# Shaping a nanobody against an IclR-type helix-turn-helix protein

The target is an HTH iclR-type domain-containing protein from Bacillota, and the sequence used here may be just one domain of it.

Target sequence: MNGEGTKTIVRSVARALDIVYFIANADQAPSFTAIQKETGIPKSSLSNLLKELVYREYIEYDSVHKGYRAGRTLIVLSATIINKKDINHLFSIQKKFTI

Starting nanobody: EVQLVESGGGVVQPGGSLRLSCAASGFIFRLYAMYWYRQAAGIERELIASIAMYGQTNYVDSVKGRFTISRDNSENTMYLQMNSLRAEDTGLYYCARKRYIRTGSDPGDGGVELYWGQGTLVTVSS

In silico complex, binder last:
């Protein structure tokens, strides 16, 4: 952060969200080292971020593939949102942005 | 499909400057580290600069202080500003993104391939 005005970035929140997005879009479960290399986040900070995300089940560790994949919290949260919203409106918005 | 398109190469005199661009598409650009490689005639491609998701940069010693890597996530574009160019900087310049693949049952960064652009030629000559 070079401090040029009101760049109101809460770094840990931004990093957590980006890591979840990266993991969810990865073709294969990325390892700790892969995430560290992509993000450039210091290892201790990344370790703490991943532990928190795993604890809250936003991501999970896949011991077979030795990497991280999206966790069940994202599925549950998405289902809750869909059940409380007009599905036709939601599809309309999505269609606009994907076309 | 991942696409990387380099541009900005050309012929310059020693001591001159060039700015290379890499236009990216087919992936969420801001979520990936990006890399510049170069290849001189008869030599394997070498990594010269990298920029991580949040802007951390690394350079090989031969370009440090002369080249600056940067990214504009709103334009899905990476740049390489090359100053104080020398004859030994002549070559094909490639932008790249890592692709992590599984090698047997070990998917870590040891099984890394790269997506490449087509390259842009930089010639430094009198």

The site on the target spans one helical stretch carrying R15, D18, Y21 and F22, another carrying A34, K37, E38 and T39, and nearby loops and strands. Numbering runs sequentially along each chain, without an antibody scheme. Every structure and outcome here is a prediction, and none comes from a measurement.

Each round makes one replacement in the template, the best nanobody so far. The nanobody's binding loops are called CDR1, CDR2 and CDR3.

## CDR3 and CDR2 around target E38

Problem: In round 1, what follows from Y to R at position 100, in CDR3?

Solution: The design ranks worse. Binder Y100 rests against target A34 and E38 and hydrogen-bonds to E38. Arginine might seem a natural partner for that glutamate, yet it only grazes target D27, and the nanobody shifts, rearranging other contacts. The ring's fit probably matters more than an opposite charge.

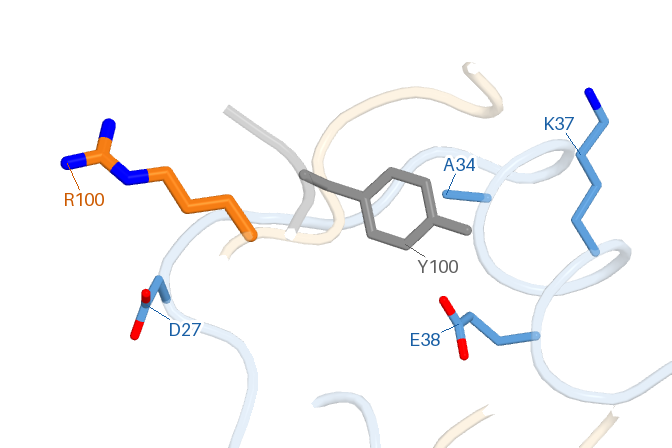
Y to R at position 100, with the old side chain gray, the new one orange, and target D27, A34, K37 and E38 blue. Throughout, dashed lines are the polar contacts of just the one model drawn; the text follows the consensus of the predictions, so the two can differ.

Problem: Round 2 tries M to V at position 53, in CDR2. How does it fare?

Solution: It is predicted to be very damaging. Binder M53 lies against target T39 and shares a backbone-to-backbone hydrogen bond with target E38. With valine, no reliable binding pose emerges. A short, branched side chain may be unable to fill the space as flexible methionine does.

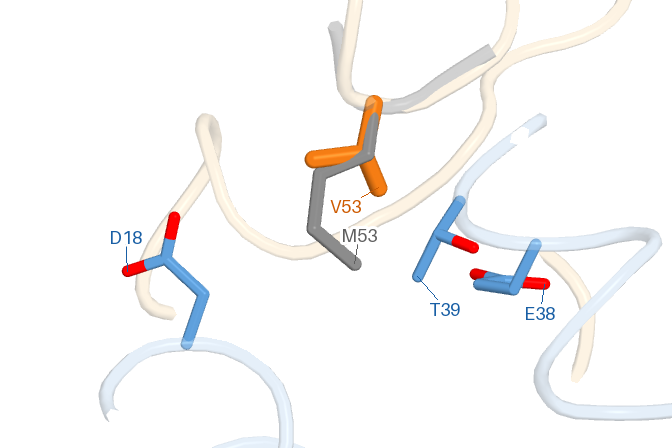
M to V at position 53, with target D18, E38 and T39.

## Along CDR3

Problem: What does D to E at position 109 do in round 3?

Solution: The ranking hardly moves, and the template stays. Neither acid holds a steady contact with the target, although binder Y100 now also leans on target F22.

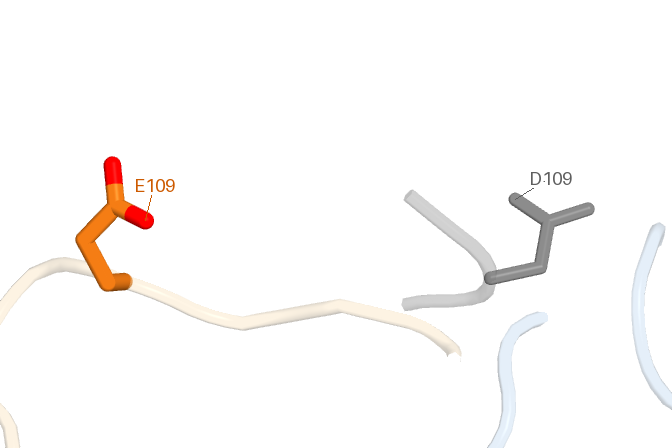
D to E at position 109, with the old binder laid onto the new pose and no target residue near enough to draw.

Problem: Round 4 brings S to P at position 105. What is the effect?

Solution: Proline is predicted to be tolerated, without a gain, and is not kept. Serine's faint touch on target V64 disappears. Binder P107 gains packing against target K66 while binder R102 loses its hydrogen bond to target H65, changes that may offset each other.

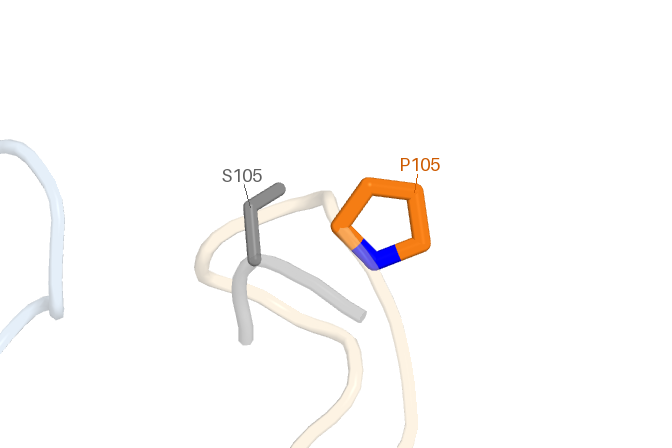
S to P at position 105, with the old binder overlaid on the new pose.

Problem: How about D to G at position 109, in round 5?

Solution: It ranks level with the template, which stays. Glycine, like aspartate, has no lasting target contact, and binder R102 loses its backbone hydrogen bond to target Q28 at no evident cost. Position 109 appears not to need its charge.

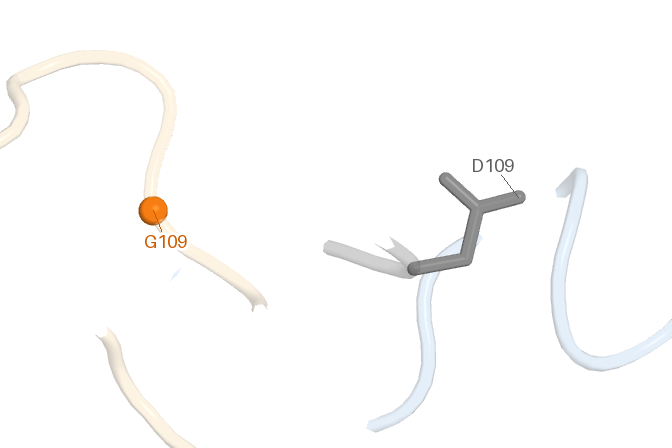
D to G at position 109, with the old binder overlaid on the new pose.

Problem: Where does K to R at position 98 leave the design in round 6?

Solution: It ranks better, and R98 enters the template. Both side chains put a positive charge near target K37, itself positive, and binder R102 loses its hydrogen bond to target H65. These contacts do not explain the gain.

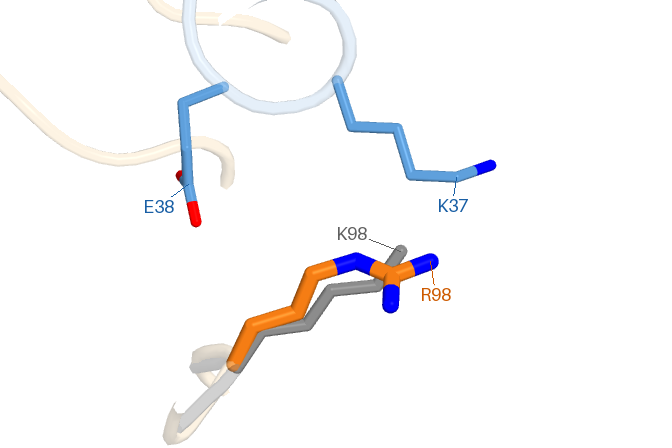
K to R at position 98, with target K37 and E38.

Problem: Round 7 tests L to F at position 114. What should we expect?

Solution: The predicted effect is positive, and F114 is carried forward. Neither residue steadily touches the target, but binder R98 now packs against target K37. The larger ring may act indirectly, by influencing how CDR3 sits.

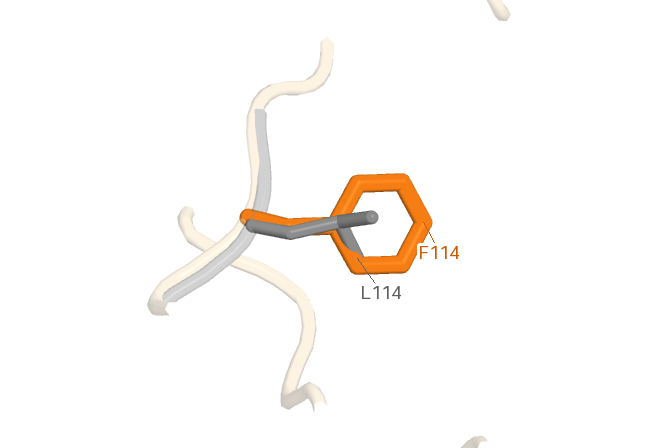
L to F at position 114, with no target residue near enough to draw.

## CDR1 and CDR2 against the helices

Problem: In round 8, what comes of A to N at position 33, in CDR1?

Solution: It is expected to hurt badly. Binder A33 sits against target E38 and hydrogen-bonds to it through the backbone. With asparagine, the nanobody cannot be placed with confidence, suggesting that this close approach leaves little room for a larger, polar group.

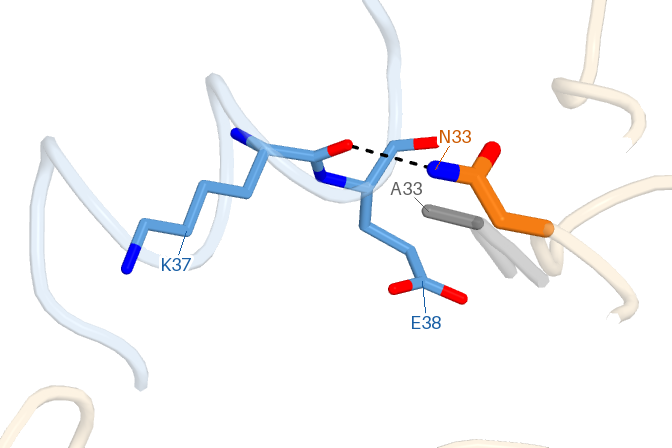
A to N at position 33, with target K37 and E38.

Problem: Round 9 tries M to R at position 53. How does that compare?

Solution: The design ranks far worse. Methionine packs against target E38 and T39 and keeps its backbone bond to E38, whereas arginine yields no dependable pose. Taken with valine, this suggests that neither length nor hydrophobicity is enough alone, and methionine offers both.

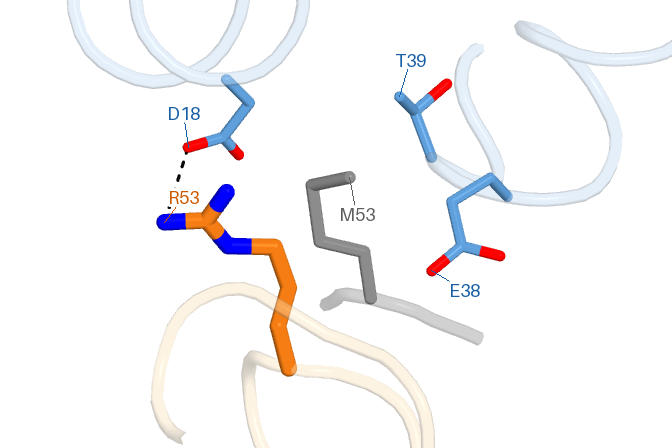
M to R at position 53, with target D18, E38 and T39.

Problem: What happens with Y to L at position 54, in CDR2, in round 10?

Solution: The predicted effect is strongly negative. Tyrosine lies against target R15, D18, T39 and I41 and hydrogen-bonds to D18. Leucine retains only R15. Binder M53 picks up target D18, but binder I28 loses target Y21. The broad ring and its hydroxyl seem to bridge the two helical stretches in a way leucine cannot.

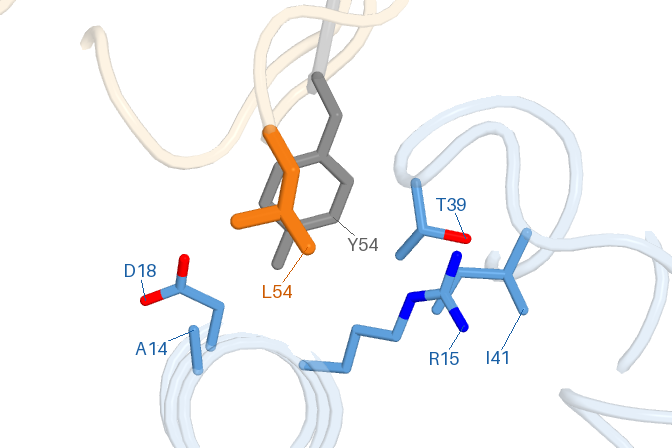
Y to L at position 54, with target A14, R15, D18, T39 and I41.

Problem: Round 11 makes the replacement L to Y at position 31, in CDR1. What results?

Solution: It ranks worse. Leucine nestles against target D18, Y21 and F22, while tyrosine misses F22. Binder I28 also parts from target Y21, although binder R102 gains a backbone hydrogen bond to target Q28. The bulkier ring probably fits this largely hydrophobic patch less snugly.

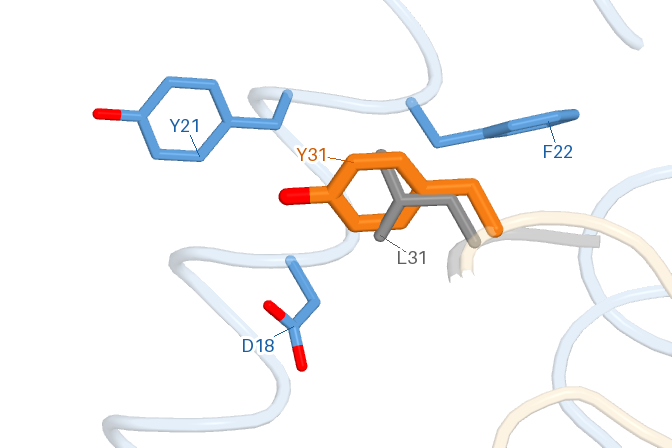
L to Y at position 31, with target D18, Y21 and F22.

Problem: And next door, in round 12, Y to D at position 32?

Solution: This is predicted to be severely damaging. Binder Y32 rests on target F22, and the aspartate variant has no trustworthy pose. Lost aromatic packing is a likely cause, perhaps compounded by bringing an acid near target E38.

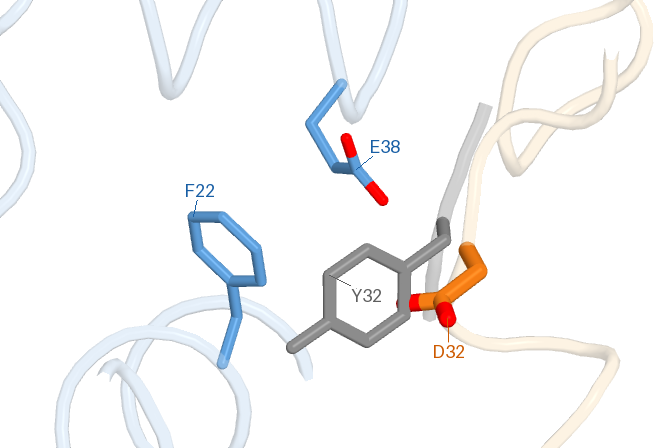
Y to D at position 32, with target F22 and E38.

## CDR3 and the target's loops

Problem: Round 13 repeats S to P at position 105, now alongside binder R98 and F114. What is the effect here?

Solution: It is again predicted to be neutral and is not kept. Serine only brushes target H65 and K66, so little seems lost when proline makes no steady contact.

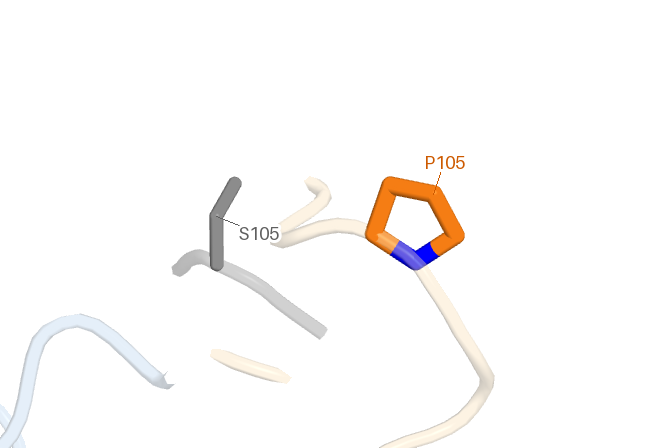
S to P at position 105, with the old binder overlaid on the new pose.

Problem: How does P to Q at position 107 fare in round 14?

Solution: The ranking is essentially unchanged, and proline stays. It has no persistent target contact in this template, and glutamine only just reaches target S31, apparently too lightly to matter.

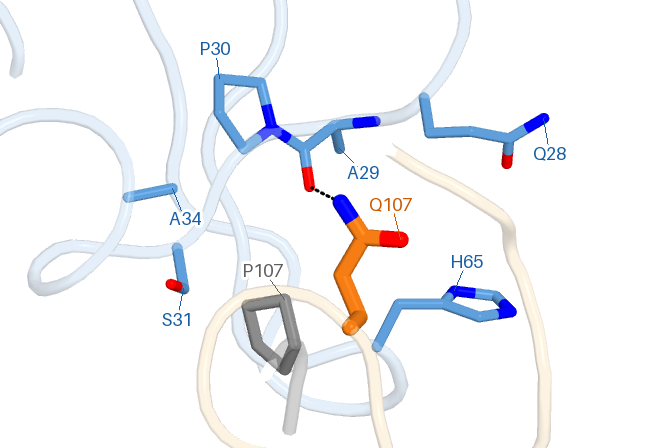
P to Q at position 107, with target Q28, A29, P30, S31, A34 and H65.

Problem: In round 15, what follows from Y to K at position 100?

Solution: Lysine is expected to hurt greatly. Tyrosine's packing on target A34 and E38 and its hydrogen bond give way to a glancing contact with target Q28. The nanobody shifts, and binder R98 stops packing against target K37. As with arginine, a flexible cation seems a poor substitute for the ring.

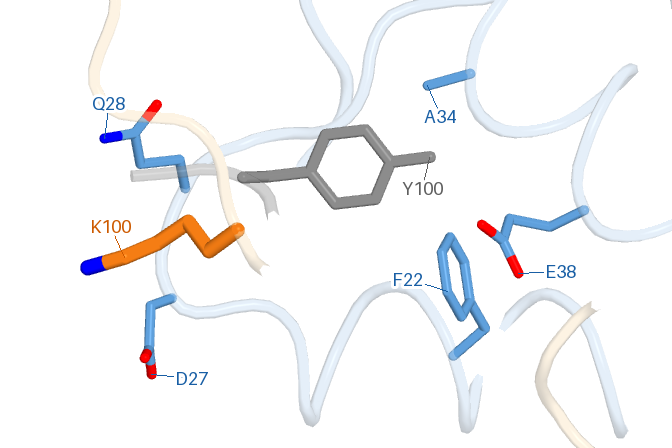
Y to K at position 100, with target F22, D27, Q28, A34 and E38.

Problem: Round 16 tests T to S at position 103. What does removing a methyl group do?

Solution: The replacement is predicted to be advantageous and is kept. Threonine has no steady target contact. Serine hydrogen-bonds to target Q28 through both backbone and side chain, bonds to the backbone of target A29, and packs against target A29 and H65. Binder G104 and S105 gain backbone hydrogen bonds to target A29 and S31, respectively. The smaller side chain plausibly lets the loop settle closer.

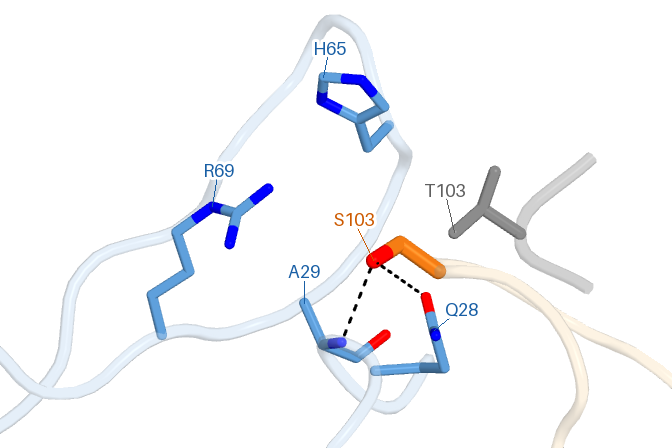
T to S at position 103, with target Q28, A29, H65 and R69.

## The whole interface

The best design carries K to R at position 98, T to S at position 103 and L to F at position 114. It ranks far better than the start, and its interface is predicted with confidence.

Final nanobody: EVQLVESGGGVVQPGGSLRLSCAASGFIFRLYAMYWYRQAAGIERELIASIAMYGQTNYVDSVKGRFTISRDNSENTMYLQMNSLRAEDTGLYYCARRRYIRSGSDPGDGGVEFYWGQGTLVTVSS

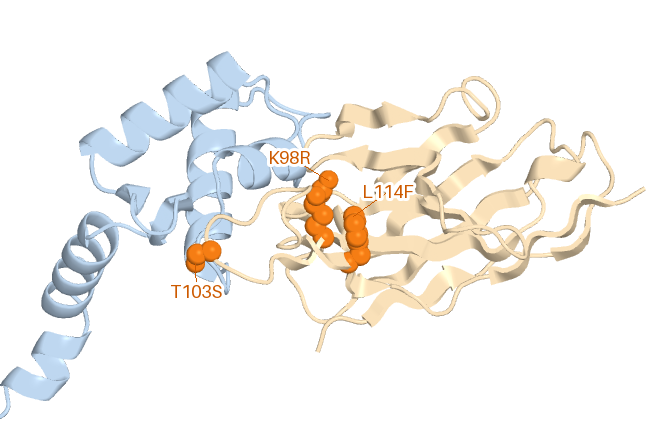
The whole final complex, with the target pale blue, the binder pale orange and side chains that differ from the start as orange spheres.

What, then, does this target want? Around target D18, Y21 and F22, the predictions favor a binder with leucine at 31 and tyrosine at 32. Binder I28 adds packing and binder R30 a salt bridge to target D18, though neither is varied. Around target E38 and T39, they favor a small alanine at binder position 33, a flexible, nonpolar methionine at 53, and tyrosines that both pack and hydrogen-bond at 54 and 100.

Elsewhere in CDR3, they favor serine at 103 against the target's loops and, for less clear reasons, arginine at 98 and phenylalanine at 114. Positions 105, 107 and 109 tolerate the replacements tried. The predictions argue against extra bulk at 31 or 33, aspartate at 32, valine at 53 and leucine at 54, and against a positive charge at 53 or 100, however inviting target E38 looks.